Substitutions in a nanobody directed at a bacterial GIY-YIG nuclease family protein

Target, a bacterial GIY-YIG nuclease family protein: MALKSEVILLTHRLKKSENLTKSEQFQTYQLYIKISHDLFLTIGQLGQFCFPAGLYIYTGSAKRSMDKRLTRHLAPNKKLRWHIDYLLNNPCAKIIDIKKYKATECQVNAGTNGRIIVPGFGASDCRAGCGSHLKYCSLQQEC

Starting nanobody, numbered sequentially along its chain: EVQLVESGGGVVQPGGSLRLSCVASRIDYYSYRMAWYRQTPGNQRDWLATILLSGWKVYADSVKGRFTVSRDNAKNTVYLQMNSLRPEDTALYYCRDDINDYWGQGTLVTVSS

Predicted complex (target, then binder):
């Protein structure tokens, strides 16, 4: 059950992130994902990982058809293609908000606070040394 | 705890419109992710639309262009506007809190001439 204080904190994080990127031409997006229970998942060829419950922020990019990409992430029933698909395939992992950015994927990810749970997640084409494009924070901590 | 209550169902002719509402029982409760489903006898519930707290929306192909989901966060209410209704839209319509797995009791929509 989401407590009022948790909702207020998560809503504030969502609003704050939006204020950092004011752009008319978007290339980068973030998925804000709530994981309701600790999970143990296989993420493609990266291996198996324990995902503690809490808030996760995935940073990705789309040069064309960003809204179609985002619609795909939100929709049920899709084929596994990207690392993010292995996470979202679990019913305990749900997108709760989406933000768009003009800055590059690596710039946005570098500005995103949180721990790395899955090294290499969504970062196969990253040249900035980000480590992972999925960041974790507990619901009790601000990212 | 939290109850979801749907309303606005009824009998309507083909081509008609109805607006469904889904109200959460607690004023201090915010649902990050709400969805609409429908069910006909003998079948599983079909997903129709999802709306996030921020207003982001996605629709099933079967209702895209005819149905619109919206929300009024101050009233803790989610809406489904159904236009150009067809006999195959006849079903029991449910709202769901996708995060906490709460379901409403459903509201019946019947489309017949």
């Amino acid at each position: 059950m989401a407590l009022k204080s948790e909702v207020i904190l998560l809503t504030h994080r969502l609003k704050k992130s939006e204020n950092l990127t004011k752009s008319e031409q978007f290339q980068t997006y973030q998925l804000y994902i709530k994981i309701s229970h600790d999970l143990f998942l296989t993420i493609g060829q990266l291996g198996q990982f324990c995902f503690p419950a809490g808030l996760y922020i995935y940073t990705g990019s789309a040069k064309r058809s960003m809204d179609k990409r985002l619609t795909r992430h939100l929709a049920p029933n899709k084929k596994l293609r990207w690392h993010i698909d292995y996470l979202l395939n679990n019913p305990c992992a749900k997108i709760i908000d989406i933000k768009k950015y003009k800055a590059t994927e690596c710039q946005v990810n570098a500005g995103t606070n949180g721990r790395i749970i899955v090294p290499g997640f969504g970062a196969s084409d990253c040249r900035a040394g980000c480590g992972s494009h999925l960041k974790y924070c507990s619901l009790q901590q601000e990212c | 705890e939290v109850q979801l209550v749907e309303s606005g169902g009824g009998v309507v002719q083909p081509g008609g419109s109805l607006r469904l509402s889904c109200v959460a029982s607690r004023i201090d409760y915010y649902s990050y992710r709400m969805a609409w489903y429908r069910q006909t006898p003998g079948n599983q519930r079909d997903w129709l639309a999802t709306i996030l707290l921020s207003g982001w929306k996605v629709y099933a192909d079967s209702v895209k262009g005819r149905f619109t989901v919206s929300r009024d966060n101050a009233k803790n209410t989610v809406y489904l506007q159904m236009n150009s209704l067809r006999p195959e839209d006849t079903a029991l319509y449910y709202c769901r809190d996708d995060i906490n797995d709460y379901w409403g009791q459903g509201t019946l929509v019947t489309v017949s001439s």

The structures and outcomes described here all came from computation, and none was measured.

The first step changed Leu52 to Arg and Ile99 to Thr, which was predicted to be a large setback for binding. In the parent, Leu52 of CDR2 lay against the target's Leu74 and the strand from Ile95 to Ile98, while Ile99 of CDR3 met the target's Lys34, Lys94 and Ile96. The variant could not be placed reliably on the target. A charge on a largely hydrophobic surface may have been costly, but so may the smaller, more polar threonine.

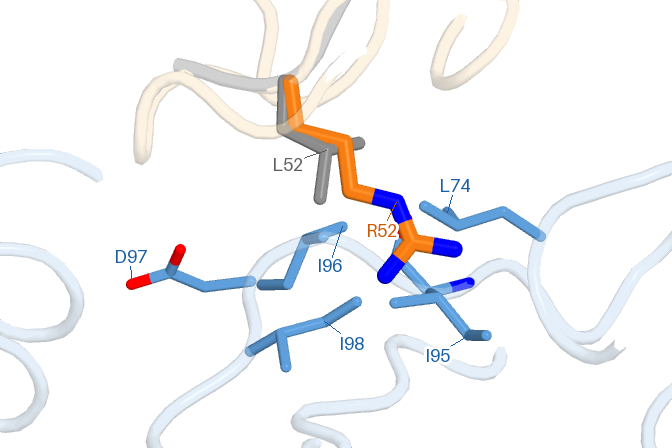
Leu52 to Arg, laid onto the parent's pose beside target Leu74 and Ile95 to Ile98, with the old side chain gray, the new one orange and target residues blue. In every panel, a dashed line is a polar contact in that particular model; only those that persist from model to model count as bonds in the text.

By the model's reckoning, the variant with Tyr29 to Glu and Asp98 to Glu bound about as well as the parent, which was retained. Tyr29 in CDR1 had rested on the target's Met1, whereas glutamate found no lasting partner. Either acid at CDR3 position 98 only grazed the target's Lys94. Neighbouring CDR1 residues also let go of the target's Lys4 and Val7, suggesting that this edge of the interface contributed little.

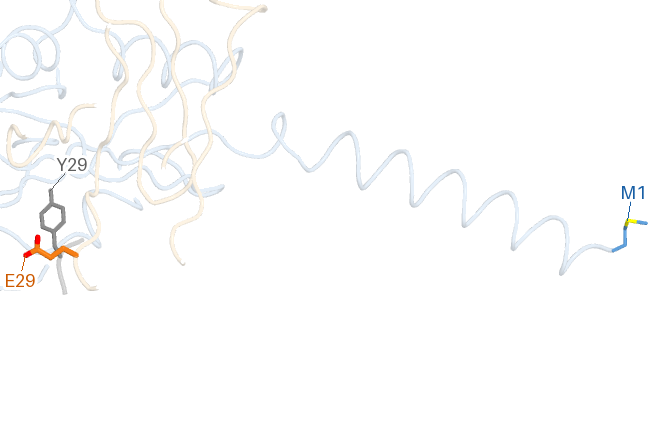
Tyr29 to Glu, with target Met1.

Once Tyr30 was changed to Pro, the predicted interaction stayed much as it was, and the parent again stood. The CDR1 tyrosine had leaned on Val7 in a target helix, a contact that proline did not keep. The binder's Asp28 also lost target Lys4, and its Tyr32 lost Val7 and Leu10. These contacts appeared dispensable in this parent.

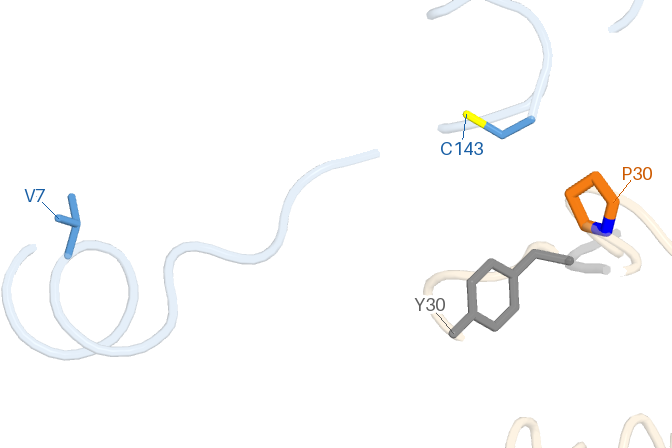
Tyr30 to Pro, with target Val7 and Cys143.

Introduced alone, Arg33 to Tyr was a large setback for predicted binding. This CDR1 arginine had hydrogen-bonded to the backbone of the target's Leu74 and Ile95 and lay against its Lys94, despite their like charges. With tyrosine, no dependable pose emerged. A broad, rigid ring may have fitted poorly where a slender, flexible side chain had reached the backbone.

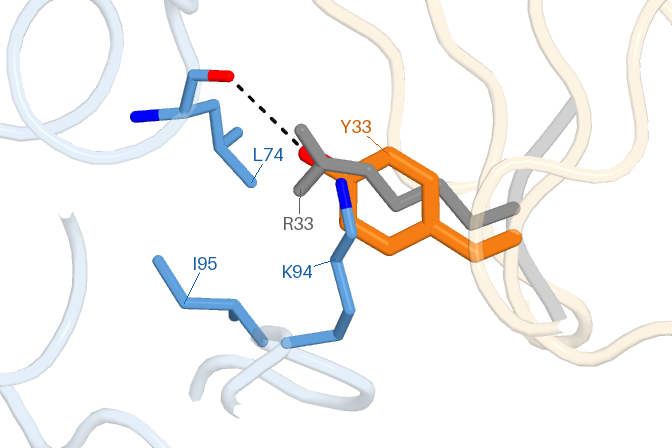
Arg33 to Tyr, with target Leu74, Lys94 and Ile95.

The model rated the variant with Arg33 to Lys and Ser54 to Ala a far weaker binder than the parent. Lysine kept the charge but lacked the guanidinium group with which arginine can bridge backbone carbonyls. Alanine removed the hydroxyl that had hydrogen-bonded Ser54, in CDR2, to the target's Asp97. No convincing complex formed in the model, and the two losses could not be separated.

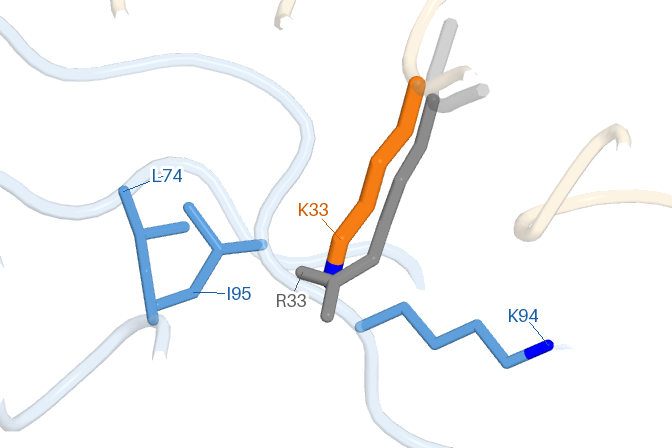
Arg33 to Lys, with target Leu74, Lys94 and Ile95.

With Tyr32 to Phe and Lys57 to Thr in place, the predicted interaction was strengthened, and this variant became the parent. Tyr32 had contacted the target's Val7, Leu10 and Ile96. Phenylalanine kept these and extended along the helix to Thr11 and Leu14, plausibly because a ring without a hydroxyl settled more readily among nonpolar side chains. Neither residue at CDR2 position 57 held the target steadily, though a contribution from threonine could not be excluded. Elsewhere, the binder's Val58 gained target Ala75, and Arg33 lost its bond to the Leu74 backbone.

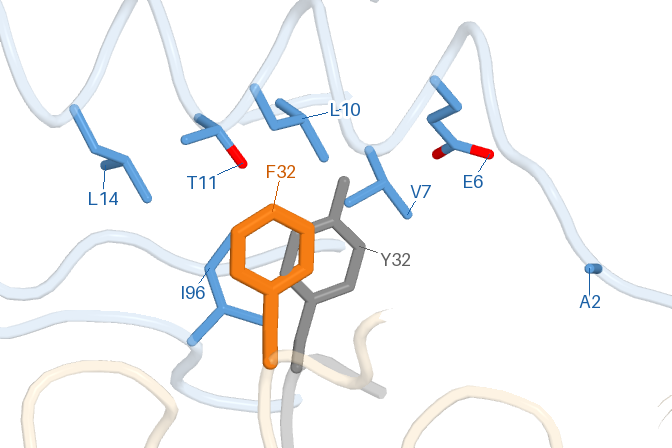
Tyr32 to Phe, with target residues including Val7, Leu10, Thr11, Leu14 and Ile96.

Introduced into this new parent, Arg33 to Ile and Ser54 to Lys were expected to impair binding severely. Isoleucine could not reproduce the arginine's hydrogen bond to the backbone of target Ile95. Lysine might in principle have paired with target Asp97, but it was much longer than the serine that had bonded there. The model found no reliable pose, leaving the responsible substitution unidentified.

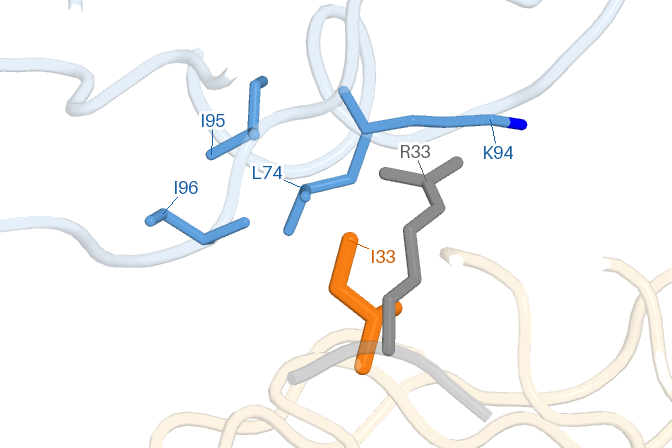
Arg33 to Ile, with target Leu74, Lys94, Ile95 and Ile96.

In the model's estimate, the variant with Val58 to Asn and Asp98 to Gln was a weaker binder than the parent. Val58 in CDR2 had sat against the target's Thr71, Leu74 and Ala75, and asparagine traded this packing for a hydrogen bond to Thr71. The pose shifted, bringing the binder's Gln98 and Ile99 into backbone hydrogen bonds with target Lys94, while Phe32 slipped off target Leu14. The added bonds apparently did not repay the rearrangement.

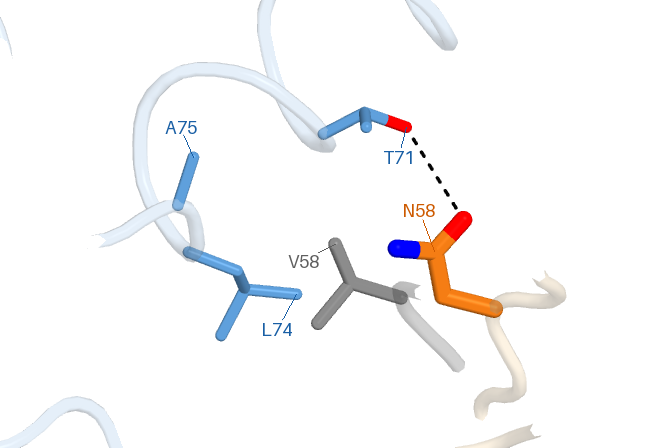
Val58 to Asn, with target Thr71, Leu74 and Ala75.

Once Arg33 to Ser and Ser54 to Val were made, the computed interaction was badly undermined. Serine was probably too short to reach the target's Ile95 backbone, and valine offered its Asp97 a branched hydrocarbon in place of a hydroxyl. The variant had no trustworthy pose, so the contacts could not show which change mattered more.

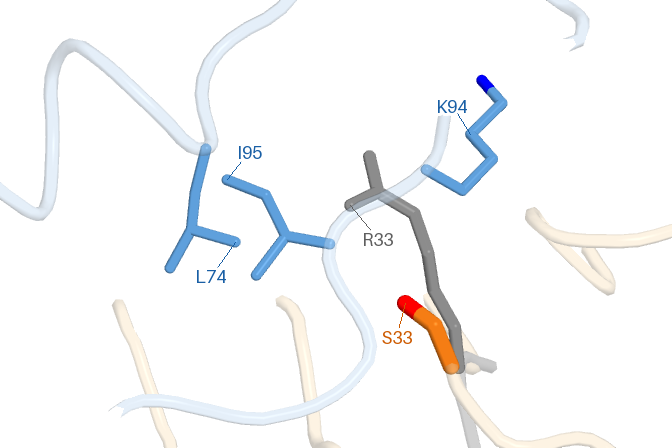
Arg33 to Ser, with target Leu74, Lys94 and Ile95.

Together, Arg26 to Leu and Ser54 to Ile dealt predicted binding a large setback. Leu26 in CDR1 reached the target's Met1, where arginine had made no steady contact. Ile54 pressed on the target's Asp97 without being able to hydrogen-bond to it. The binder's Arg33 and Trp56 gained bonds to the target backbone, but Phe32 lost target Leu14 and Leu52 lost target Leu74. Since Arg33 was intact here, suspicion fell on covering the carboxylate with a nonpolar group, although that change was not isolated.

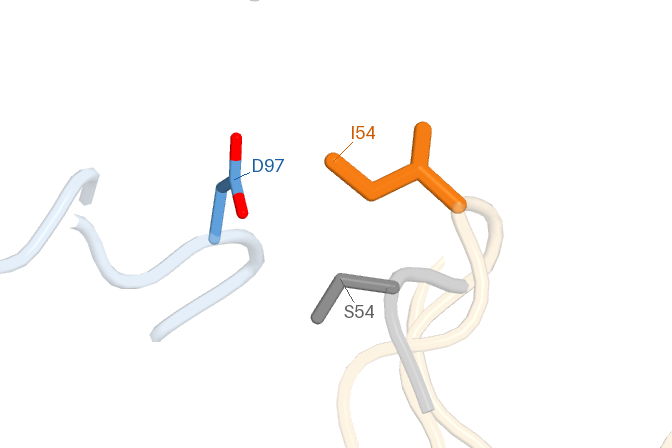
Ser54 to Ile, with target Asp97.

By the model's reckoning, the Val58 to Gly variant was a stronger binder than the parent, and it was carried forward. Glycine gave up the valine's packing and merely brushed the target's Thr71 and Leu74. However, the binder's Arg33 regained its bond to the Leu74 backbone, and framework residue Trp47 reached target Ala75. Leu52 lost target Leu74 and Ile95, and Trp56 lost target Asp67. Removing the side chain may have let the binder seat more comfortably against the end of this helix.

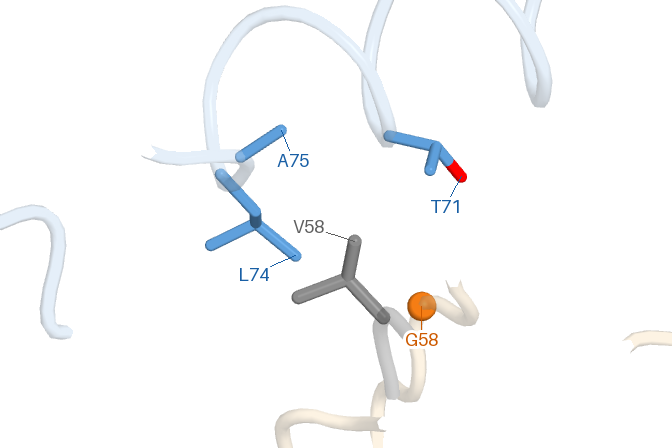
Val58 to Gly, with target Thr71, Leu74 and Ala75.

When Ile99 was changed to Asn, the predicted interaction weakened, and the substitution was dropped. Isoleucine had lain against the target's Lys94 and Ile96, whereas asparagine only skimmed Lys34 and Ile96. An isoleucine and the hydrocarbon stem of a lysine together present a nonpolar surface, which probably suited an amide less well.

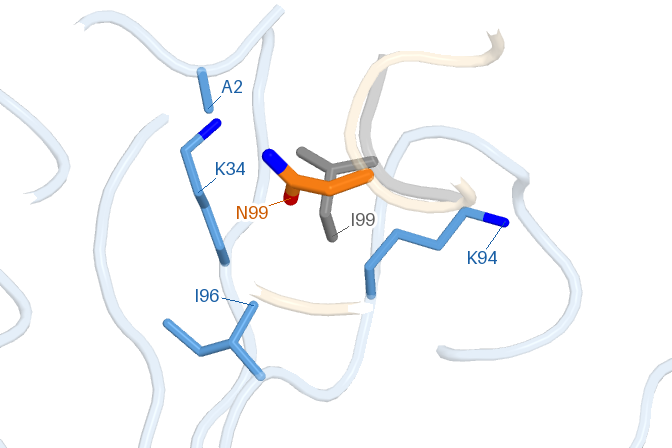
Ile99 to Asn, with the old binder laid onto the new pose near target Lys34, Lys94 and Ile96.

Introduced into the same parent, Asp28 to Thr and Trp56 to Ile improved predicted binding, and both were carried forward. Position 28 in CDR1 had no steady contact before or after. In CDR2, Trp56 had spanned the target's Leu70, Leu74 and Ile98, while isoleucine touched only Ile98. The binder's Leu52 recovered target Leu74, and Arg33 no longer lay close to the like charge of target Lys94. Those adjustments may have outweighed the lost aromatic surface, though neither substitution could be credited alone.

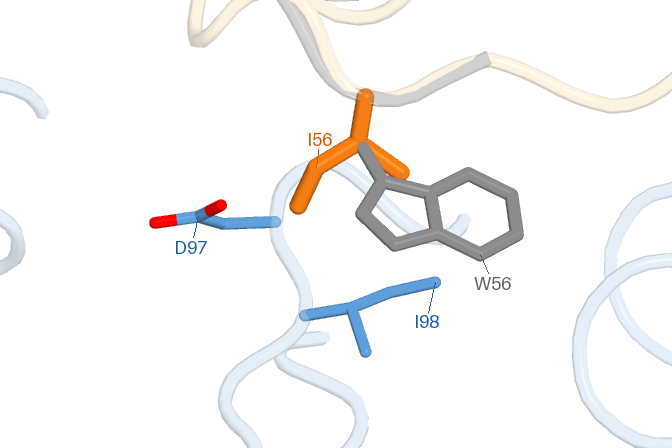
Trp56 to Ile, with the old binder laid onto the new pose near target Asp97 and Ile98.

The model judged the variant with Ile56 to Phe and Gly58 to Ala about as good a binder as the parent, which was kept. Phenylalanine added the target's Leu70 and Leu74 to the contact with Ile98, and alanine rested on its Thr71 and Leu74. Meanwhile, the binder's Leu52 lost Leu74, and Arg33 again approached target Lys94. The gains and losses seemed to cancel.

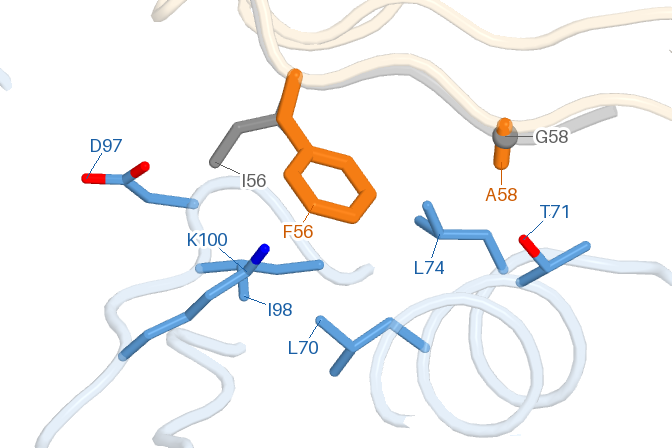
Ile56 to Phe and Gly58 to Ala, with target residues including Leu70, Thr71, Leu74 and Ile98.

Once Thr57 to Ile and Gly58 to His were made, the modelled interaction was greatly weakened. Ile57 lost the threonine's faint touch on target Leu74, while histidine lay against the target's Leu70 and Leu74. The binder's Leu53 and Ser54 gained backbone hydrogen bonds to the target strand, but Phe32 exchanged target Thr11 and Leu14 for Lys34, and Trp47 left target Ala75. A ring in the space left by glycine may have pushed the binder out of its favored seating.

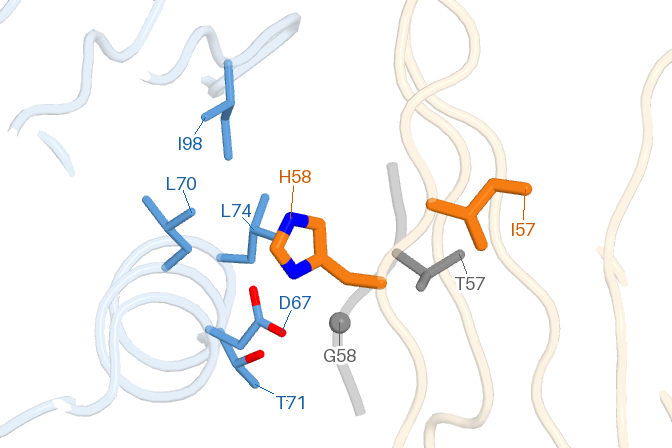
Gly58 to His and Thr57 to Ile, with target residues including Leu70, Thr71 and Leu74.

Made together, Arg33 to Ser and Tyr102 to Gln were a neutral change for predicted binding, and the parent remained. Serine lost the bonds to the target's Leu74 and Ile95 backbone, barely reaching Ile95. Position 102 in CDR3 had no steady contact in either form. The binder's Phe32 lost target Thr11 and Leu52 lost target Ile96, but Asp101 formed a salt bridge with target Lys94 and Asp98 made a backbone hydrogen bond to it, perhaps in compensation. Arginine was therefore not indispensable. This pointed to Val54 in the earlier Ser33 variant, although the parents differed.

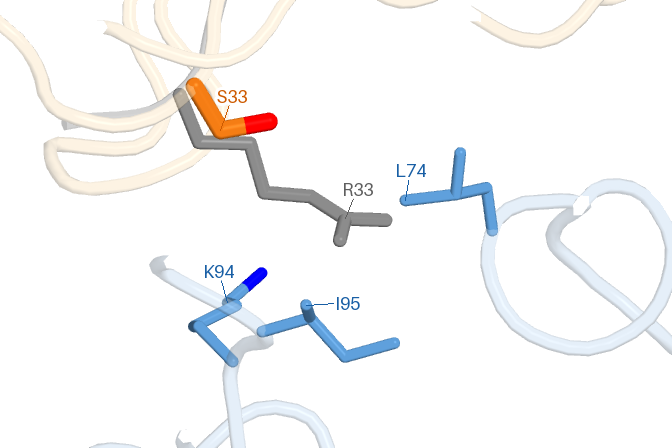
Arg33 to Ser, with target Leu74, Lys94 and Ile95.

According to the model, the variant with Phe32 to Ser and Arg33 to Ile was a far weaker binder than the parent. Serine removed the ring that had covered the target's Val7, Leu10, Thr11, Leu14 and Ile96, and isoleucine could not replace the arginine's bonds to the target backbone. No credible pose remained. Either loss, or both, may have been decisive.

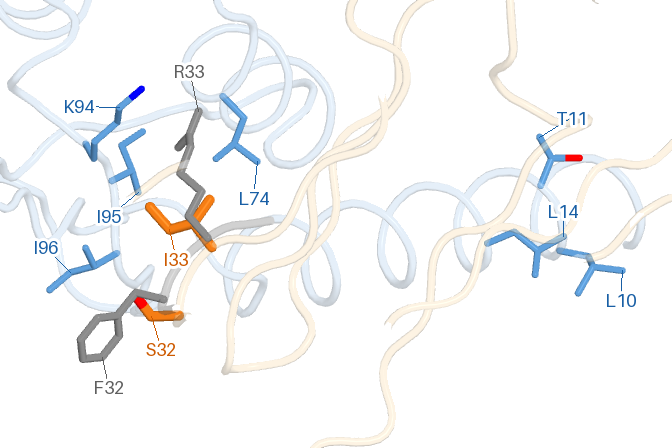
Phe32 to Ser and Arg33 to Ile, with target Leu10, Thr11, Leu14, Leu74 and Lys94 to Ile96.

With Gly58 to Ile and Tyr102 to Ala, the predicted interaction was severely undermined. Isoleucine packed against the target's Thr71, Leu74 and Ala75, but the binder's Trp47 lost Ala75 and Leu52 lost target Ile96. Position 102 stayed free of steady contacts and had already accepted glutamine, so bulk at position 58 was the likelier cause.

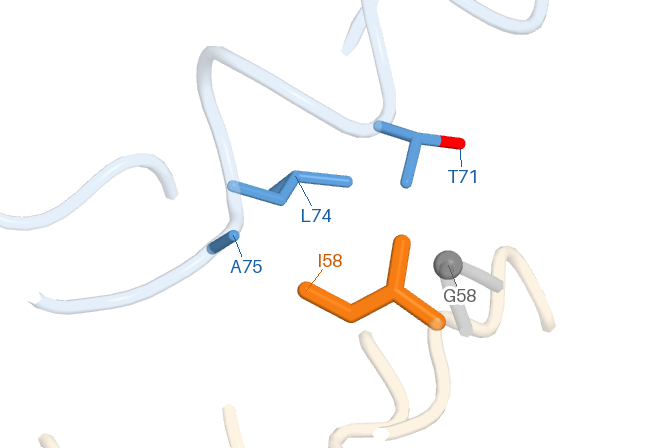
Gly58 to Ile, with target Thr71, Leu74 and Ala75.

The best design was thus the parent carrying Asp28 to Thr, Tyr32 to Phe, Trp56 to Ile, Lys57 to Thr and Val58 to Gly. Its interface was modelled with confidence, and it was predicted to bind far better than the starting nanobody.

Its sequence: EVQLVESGGGVVQPGGSLRLSCVASRITYYSFRMAWYRQTPGNQRDWLATILLSGITGYADSVKGRFTVSRDNAKNTVYLQMNSLRPEDTALYYCRDDINDYWGQGTLVTVSS

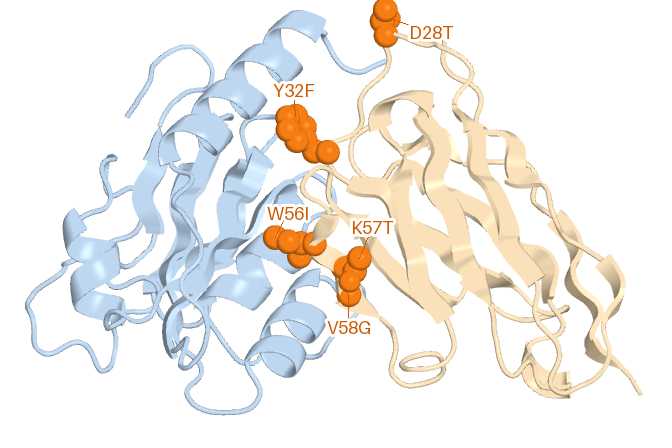
The whole final complex, with the target pale blue, the binder pale orange and the side chains that differ from the start as orange spheres.

The predictions favored a binder that laid nonpolar side chains along the target's strand from Lys94 to Ile98 and its neighbouring helices. Binder Phe32 covered target Val7, Leu10, Thr11, Leu14 and Ile96. Leu52 lay on target Leu74 and Ile96 to Ile98, Ile99 on target Lys94, and Trp47 on target Ala75 and Pro76. At position 56, isoleucine against target Ile98 was enough, and phenylalanine was tolerated alongside Ala58. The favored polar residues were Ser54, bonded to target Asp97, and Arg33, bonded to the backbone of target Leu74 and Ile95, although serine could stand in at position 33 in one setting. Position 58 did best with glycine, leaving room beside target Thr71 and Leu74.

The predictions disfavored tyrosine at binder position 33 and asparagine at 99. On the less certain evidence of paired substitutions, they also disfavored bulk at 58, charge at 52, loss of the ring at 32 and every replacement tried for Ser54. Positions 29, 30 and 102 appeared more permissive. Added contacts alone were a poor guide, since a smaller side chain could give stronger predicted binding, apparently by letting its neighbours fit.